# A nanobody against an actinomycete ECF sigma factor

The site posed a problem of mixed chemistry. On this largely helical surface, leucines and valines lay among arginines and acidic residues, so a binder had to cover nonpolar groups without stranding charges away from water or a partner. The target was the RNA polymerase sigma-24 subunit, ECF subfamily, from Actinomycetes, and the binder was a 122-residue nanobody. Every structure here, and every gain, loss or tie, was computed rather than measured.

Target sequence: MKVPAFPPDGSGFDAFVRQSAAGLLRLGNILTLDRAAAEDLAQETLIRVGLAWPRLRADGNPVGYAQRTMTNLFLNQRRRRRPVPIGTIPEIAREDTALAAVDSTATVRRILASLPPKQRAVIALRYVADLSDDEIGRLLDCAPATVRSQLSRGLSRLRATLTTEG

Starting nanobody: QVQLVESGGGSVQPGESLRLSCQASGRSISGFRMAWYRQAPGKQRELVARITWADIIKYGDSAWGRFTISRDNTRNTVYLQMTSLNVEDTAVYYCNGRQRPGPFSDDVEDYWGRGTQVTVSS

Predicted structure:
Amino acid sequence: MKVPAFPPDGSGFDAFVRQSAAGLLRLGNILTLDRAAAEDLAQETLIRVGLAWPRLRADGNPVGYAQRTMTNLFLNQRRRRRPVPIGTIPEIAREDTALAAVDSTATVRRILASLPPKQRAVIALRYVADLSDDEIGRLLDCAPATVRSQLSRGLSRLRATLTTEG
Amino acid sequence: QVQLVESGGGSVQPGESLRLSCQASGRSISGFRMAWYRQAPGKQRELVARITWADIIKYGDSAWGRFTISRDNTRNTVYLQMTSLNVEDTAVYYCNGRQRPGPFSDDVEDYWGRGTQVTVSS
Repeated sequence: MKVPAFPPDGSGFDAFVRQSAAGLLRLGNILTLDRAAAEDLAQETLIRVGLAWPRLRADGNPVGYAQRTMTNLFLNQRRRRRPVPIGTIPEIAREDTALAAVDSTATVRRILASLPPKQRAVIALRYVADLSDDEIGRLLDCAPATVRSQLSRGLSRLRATLTTEG
Repeated sequence: QVQLVESGGGSVQPGESLRLSCQASGRSISGFRMAWYRQAPGKQRELVARITWADIIKYGDSAWGRFTISRDNTRNTVYLQMTSLNVEDTAVYYCNGRQRPGPFSDDVEDYWGRGTQVTVSS
């Protein structure tokens, strides 16, 4: 009988959820730009992680699996539903947390809404999840050069708009 | 300018727990990716755990299931809770902070603490 890779009391799905739910919600919010959609996406993601938990616990990277799952759900959901509409985001008077800061930047959210979904996903994975070009490429099943091209296009639009609006 | 100071290291027996703290000063860490690295004598520095500005966590292979990273932006502090320690966990543990890259620049500065020694011996 093999010794587990981590202690049984520290290997539970409940502990993973407590540690990861906030980050998954923040990733979902950047992907969908809709708080309710992000909550639904995070919940569906965690359900799928839970179903895969025996395998992930033994051999896996549950954080990476969750990120891949959420991003694929987002991109597949787009094919069955219309993209999230571009909308005006109310100005936020103050910042309270890192999550609030990400959600409160109306200009950044408007620019993200204008990007093609794959470009938005690549930007979210790079700058929110801190994944490399290779990791994003494996997640999206595309070459790292394609990741760099998508980043370059999305960043160019961000730079142009942020420079103009200040 | 960000200064990182680790604390909580020490000597323990196998199976015991330690909690490391990293106090930041100079700037708020709310916009930073924070991480713990470790380096044993004669070995390369390796990632133990990281947490992004969006609270997305990654653990190194040696830490998965035993260690927990967390951050408290109001106290400007990052923690590493270590459980079920064994001799192979003996190392200097370093706190690292890196500012979130912006759309205008990929040139971001890493900040490192001086390290805190963790020794696990029978």

Numbering runs sequentially along each chain, with no antibody scheme. Each trial made replacements in the incumbent, the best design up to that point.

## The edges of CDR2 and CDR3

Trial 1 made A54V/Y59N in CDR2, where the binder's Ala54 had rested against target Arg26 and its Tyr59 had hydrogen-bonded to target Gln19. The variant was predicted to bind less avidly than the incumbent. No reliable pose emerged, so neither replacement could be singled out.

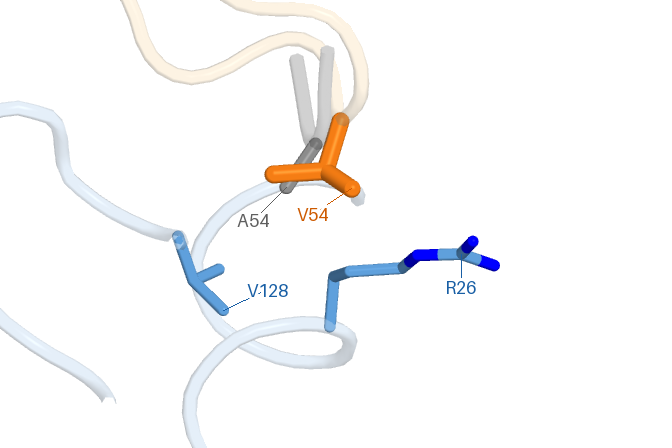
A54V beside target Arg26 and Val128, with the old side chain gray, the new one orange and target residues blue. These views use one predicted model apiece and draw its polar contacts as dashes; only those that persist from model to model count as bonds in the text.

Trial 2 made T52P/P103L. The binder's Thr52 had hydrogen-bonded to the backbone of target Val128, while its Pro103 had touched target Leu162 and bonded through its backbone to Arg159. Predicted binding got worse, again without a dependable structure. Proline has no hydrogen-bond donor, which may have mattered at 52.

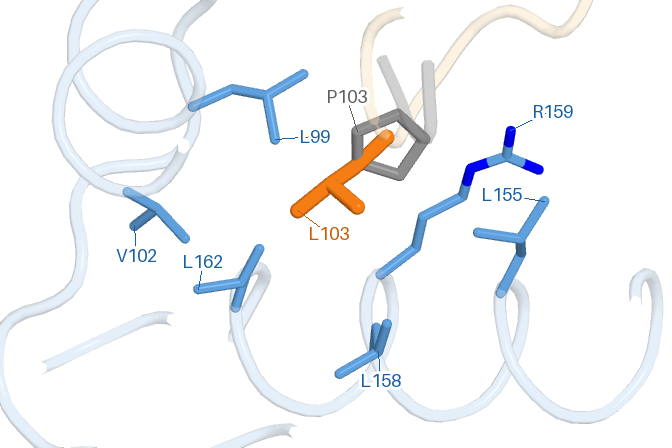
P103L with target Leu99, Val102, Leu155, Leu158, Arg159 and Leu162.

Trial 3, T52R/R100S, replaced the same threonine along with the binder's Arg100, which had only grazed target Val102. The computed effect was to reduce binding. The pose was too uncertain to show why, and the starting design stayed in place.

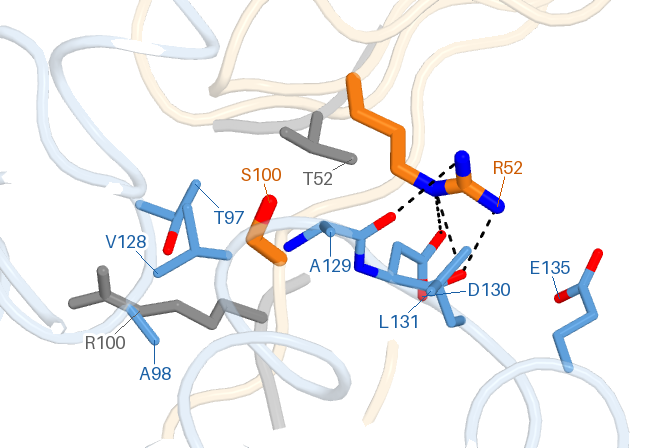
T52R/R100S with target Thr97, Ala98, Val128, Ala129, Asp130, Leu131 and Glu135.

## CDR2 and the surface around target Val63 and Ala129

Trial 4 made K58Y, removing the binder lysine's salt bridge to target Glu135. The variant was predicted to bind far more avidly and became the incumbent. In a shifted pose, Tyr58 lay against target Val63 and Leu131 and hydrogen-bonded to Gln67 and the Ala129 backbone. A ring that covered nonpolar surface while satisfying polar groups was probably worth more than a salt bridge competing with water.

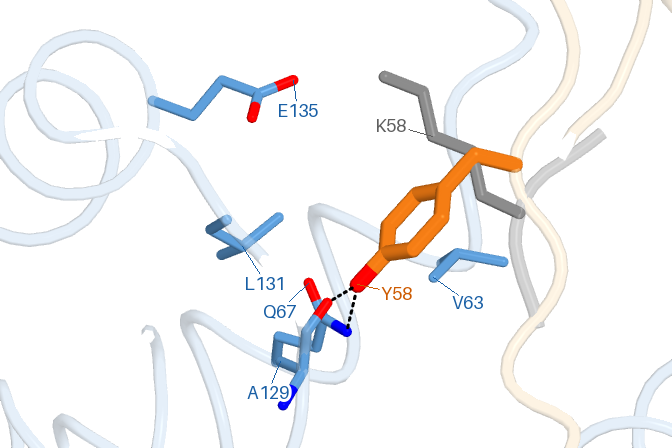
K58Y with target Val63, Gln67, Ala129, Leu131 and Glu135.

Trial 5 made D55P/I56F. The binder's Asp55 now only brushed target Gln19 and Arg26, while its Ile56 sat on Gly23, Val128 and Ala129. Modelled binding got much better, and both replacements were carried forward. Phe56 kept those contacts and reached target Leu24, Val63 and Gln67, suggesting that it filled space isoleucine had left empty. Pro55 made only light contact but may have stiffened the loop. The trial did not separate their contributions.

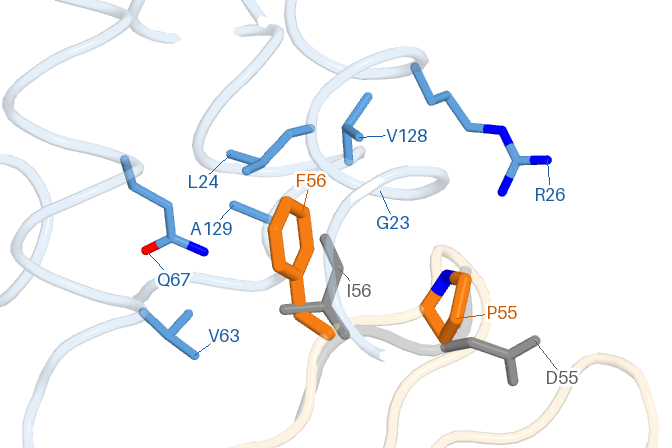
D55P/I56F with target Gly23, Leu24, Arg26, Val63, Gln67, Val128 and Ala129.

## The aromatic contacts and their surroundings

Trial 6, F56L/F104Y, changed that new ring and the binder's Phe104 in CDR3, which had lain against target Arg159 and Leu162. The predicted effect was to reduce binding. Leu56 fell short of target Gln67, and Tyr104 kept Arg159 but lost Leu162. Either loss of packing could have been responsible.

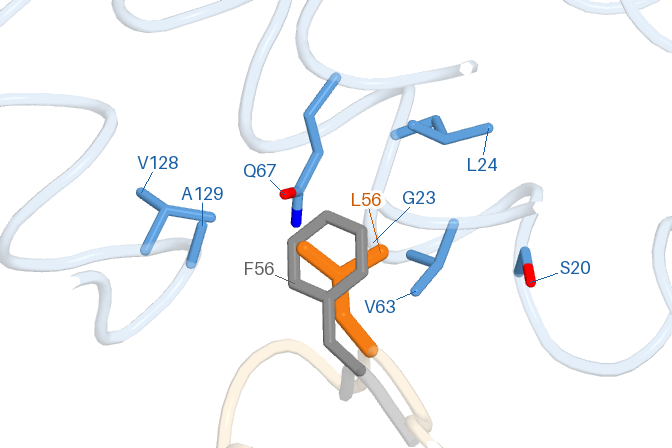
F56L with target Ser20, Gly23, Leu24, Val63, Gln67, Val128 and Ala129.

Trial 7 made P101Y/F104I, replacing a binder proline that skimmed target Tyr127 and the same CDR3 phenylalanine. The variant was expected to bind less avidly than the incumbent. The pose moved, with Tyr101 only grazing target Ala98 and Ile104 contacting Val102 and Leu162 but not Arg159. The added ring apparently found too little surface to make up for the one removed.

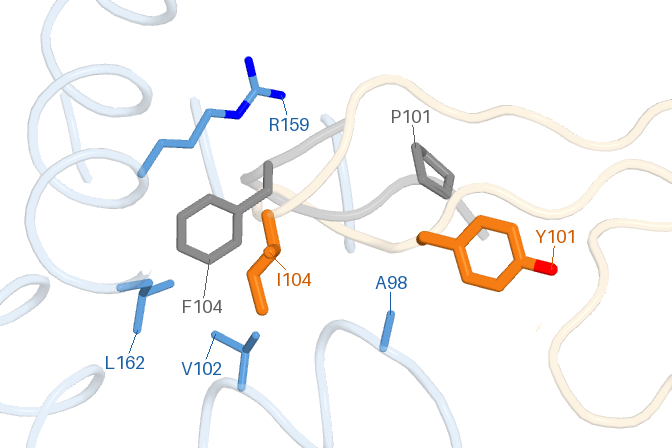
P101Y/F104I with target Ala98, Val102, Arg159 and Leu162, the old binder laid onto the new pose.

Trial 8 made S28T in CDR1, where the serine had no lasting contact with the target. Predicted binding stayed about where it was, and the incumbent was retained. Threonine was equally uninvolved, so its extra methyl presumably had nothing to cover.

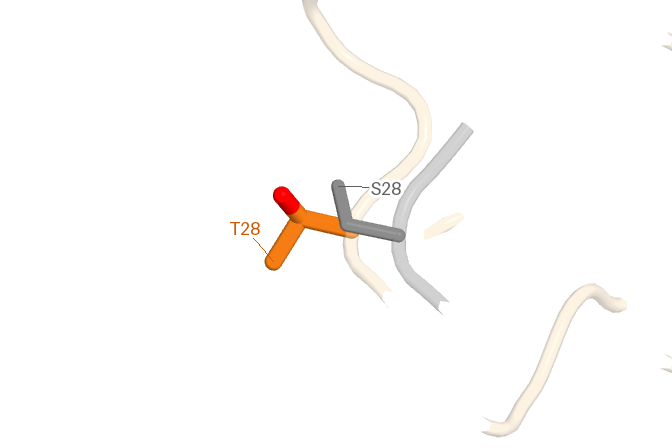
S28T, with no target residue close enough to draw.

Trial 9 made W53Y/F104E. The binder's Trp53 had touched target Asp130 and hydrogen-bonded to the Tyr127 backbone, and its Phe104 still lay on Arg159 and Leu162. The computed effect was to reduce binding. Tyr53 preserved the hydrogen bond but lost the packing, and Glu104 retained only Leu162. A new salt bridge from binder Asp106 to target Arg159 seemingly did not repay the lost aromatic surface.

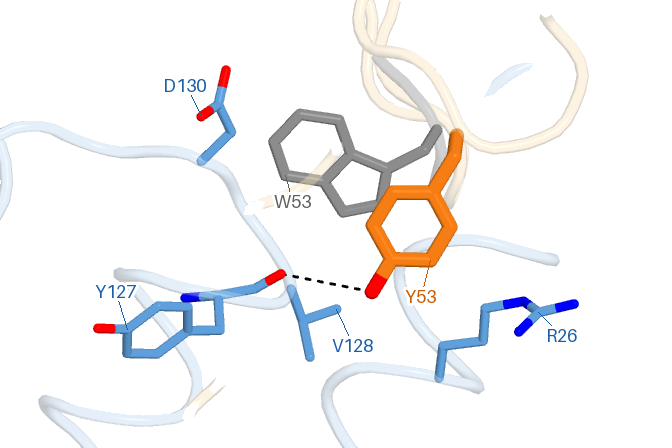
W53Y with target Arg26, Tyr127, Val128 and Asp130.

Trial 10, F56Y/Y58W, enlarged the two binder rings that shared target Val63, Gln67 and Ala129. The variant was predicted to bind far less avidly. No trustworthy pose was found. Crowding was plausible, as was the loss of the Tyr58 hydroxyl, but neither could be confirmed.

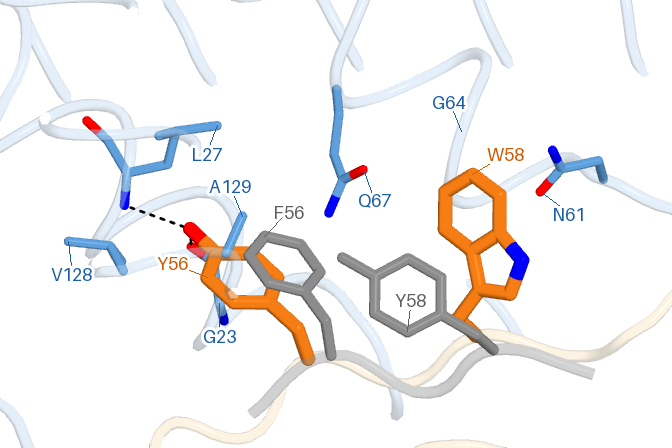
F56Y/Y58W with target Gly23, Leu27, Asn61, Gly64, Gln67, Val128 and Ala129.

## The binder's footing on target Gly23

Trial 11 made P55I alone, at a proline that lightly touched target Gln19, Ala22, Gly23 and Arg26. Modelled binding got much worse. The pose shifted, Ile55 only grazed Gln19, and the backbone of binder Ala54 lost its hydrogen bond to target Arg26. Since proline had so little contact to lose, its value probably lay in shaping the loop.

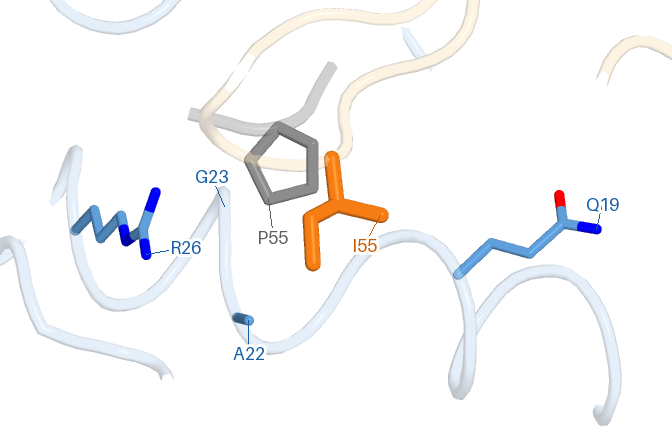
P55I with target Gln19, Ala22, Gly23 and Arg26.

Trial 12 made F56Y/G102L. The binder's Phe56 had been seated between target Gly23, Leu24, Val63, Gln67, Val128 and Ala129, and its Gly102 had brushed Tyr127. The predicted effect was to reduce binding. Tyr56 hydrogen-bonded to the backbone at target Gly23 and Leu24, but Leu102 remained peripheral and binder Trp53 lost its bond to Tyr127. Burying a hydroxyl may have cost more than its bonds returned, or replacing glycine may have strained CDR3.

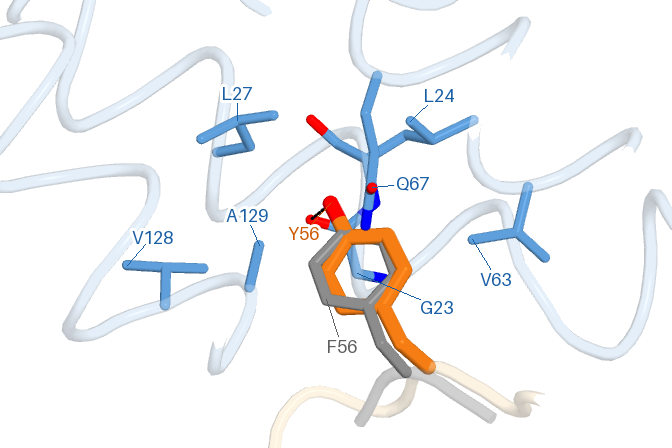
F56Y with target Gly23, Leu24, Leu27, Val63, Gln67, Val128 and Ala129.

Trial 13, F56R/P103E, put charges in place of that phenylalanine and of the binder proline whose backbone bonded to target Arg159. The variant was expected to bind far less avidly. It yielded no credible pose. A charge in the mostly nonpolar pocket was a likely liability, though Glu103 could have contributed.

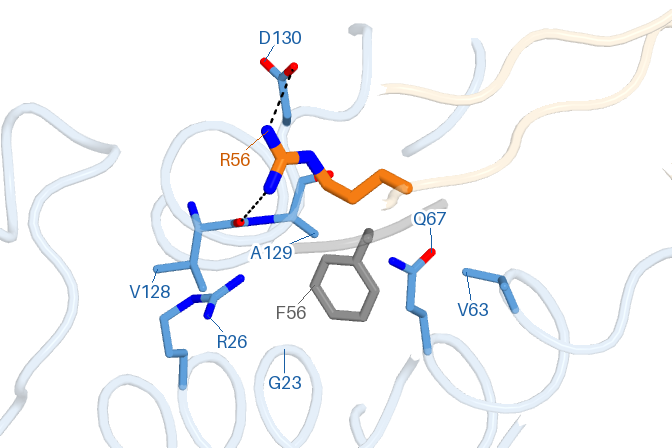
F56R with target Gly23, Arg26, Val63, Gln67, Val128, Ala129 and Asp130.

## The rim at target Asp130 and Arg26

Trial 14 made T52N/P101R. The binder's Thr52 had by now settled against target Asp130, and its Pro101 still skimmed Tyr127. Predicted binding got better, and the variant became the incumbent. In a shifted pose, Asn52 hydrogen-bonded to target Asp130 and the Val128 backbone, while Arg101 had no persistent contact. Binder Arg100 came to lie on target Tyr127 and took over the Asp130 salt bridge from binder Arg50. The amide plausibly suited this polar rim, but removing proline may also have let CDR3 resettle.

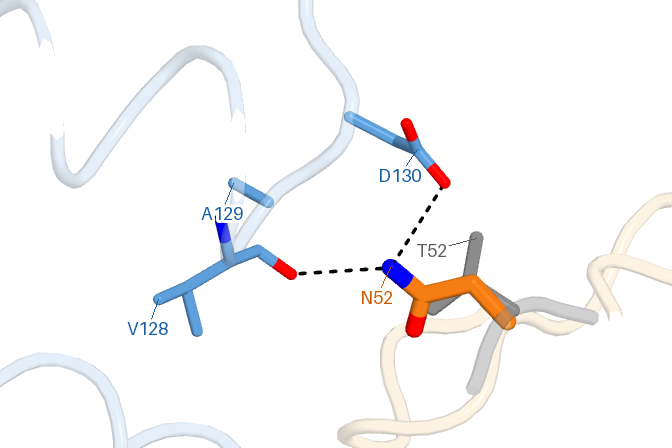
T52N with target Val128, Ala129 and Asp130.

Trial 15 made G31P/A54G. The binder's Gly31 had grazed target Asp96 and Thr97, and its Ala54 backbone had bonded to Arg26. The computed effect was to reduce binding sharply. Pro31 had no stable contact and Gly54 kept the bond, but binder Asn52 lost its bond to target Asp130 and Trp53 left Arg26. A looser CDR2 or a distorted CDR1 could have been the cause.

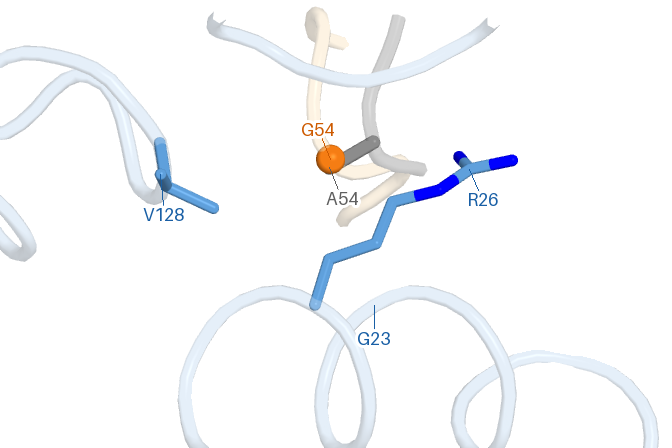
A54G with target Gly23, Arg26 and Val128.

## The CDR3 patch and the CDR2 turn

Trial 16 made F104K alone. In the incumbent's pose, the binder's Phe104 nestled among target Val108, Ile123, Tyr127 and Leu158, with a backbone bond to Arg159. The variant was predicted to bind far less avidly. Lys104 only brushed target Arg126, the pose moved, and binder Arg50, Asn52 and Tyr58 lost hydrogen bonds. The ring had probably anchored CDR3 in a patch too nonpolar for lysine.

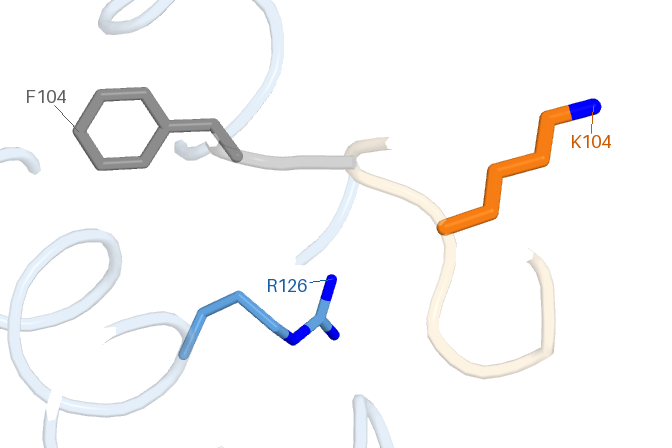
F104K with target Arg126, the old binder laid onto the new pose.

Trial 17, P55D/F56I, restored the starting residues at the lightly touching proline and at the ring, whose contacts now included target Leu27. Modelled binding got much worse. Asp55 formed a salt bridge with target Arg26, but Ile56 reached only Gly23, Val128 and Ala129. As in trial 5, loop shape and pocket filling together appeared to outweigh a charge pair.

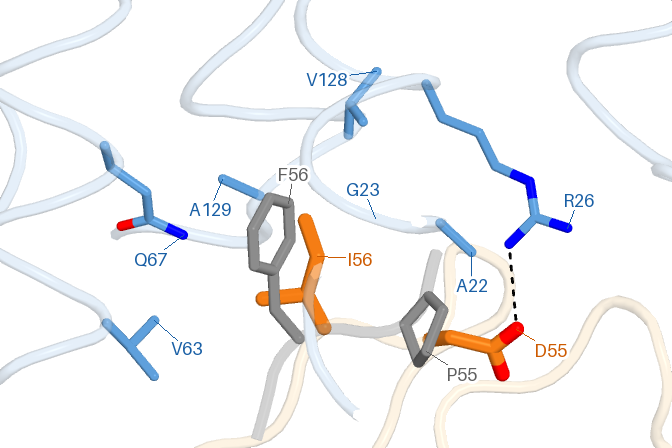
P55D/F56I with target Ala22, Gly23, Arg26, Val63, Gln67, Val128 and Ala129.

Trial 18 made P55I/R100A. The binder's Pro55 had skimmed the helix around target Gly23, while its Arg100 had paired with Asp130, lain on Tyr127 and bonded to the Arg126 backbone. The predicted effect was to reduce binding greatly, and no reliable pose emerged. P55I had been costly alone, so the share owed to R100A remained unknown.

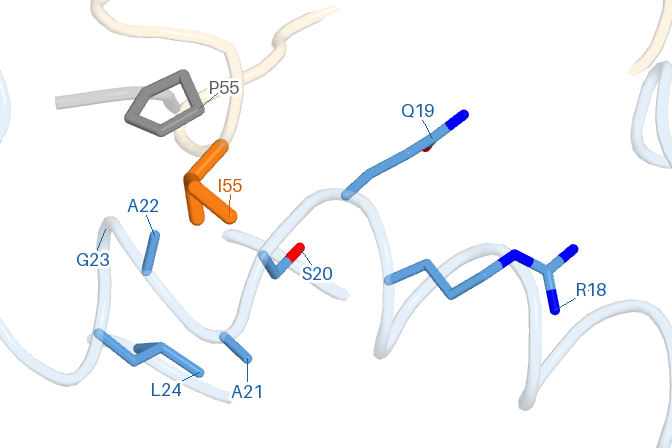
P55I with target Arg18 through Leu24, the variant laid onto the earlier design's pose.

## What the target wanted

The best design came from trial 14 and carried T52N/D55P/I56F/K58Y/P101R. It was predicted to bind far better than the start, with a confidently modelled interface.

Final nanobody: QVQLVESGGGSVQPGESLRLSCQASGRSISGFRMAWYRQAPGKQRELVARINWAPFIYYGDSAWGRFTISRDNTRNTVYLQMTSLNVEDTAVYYCNGRQRRGPFSDDVEDYWGRGTQVTVSS

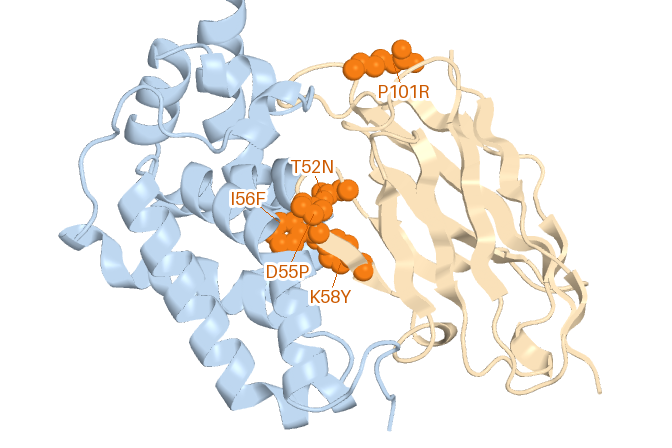
The whole final complex, with the target pale blue, the binder pale orange and side chains that differ from the start as orange spheres.

The predictions favored aromatic anchors at three binder positions: tyrosine at 58, combining packing with hydrogen bonds; phenylalanine at 56, between target Leu24, Leu27 and Val128; and phenylalanine at 104, against target Val108, Ile123, Tyr127 and Leu158. Proline at 55 appeared to support the CDR2 turn. Around these, the best model placed binder Trp53 on target Arg26, Leu99 and Val128, and used binder Asn52 and Arg100 to satisfy target Asp130.

The predictions disfavored lysine at 104, isoleucine at 55, and giving up either CDR2 ring for a variant with a salt bridge. Aliphatic, hydroxylated or charged substitutes for either phenylalanine never helped, although most were tested alongside a second replacement. The favored binder covered the nonpolar patches with well-fitted rings and kept its charges at the rim.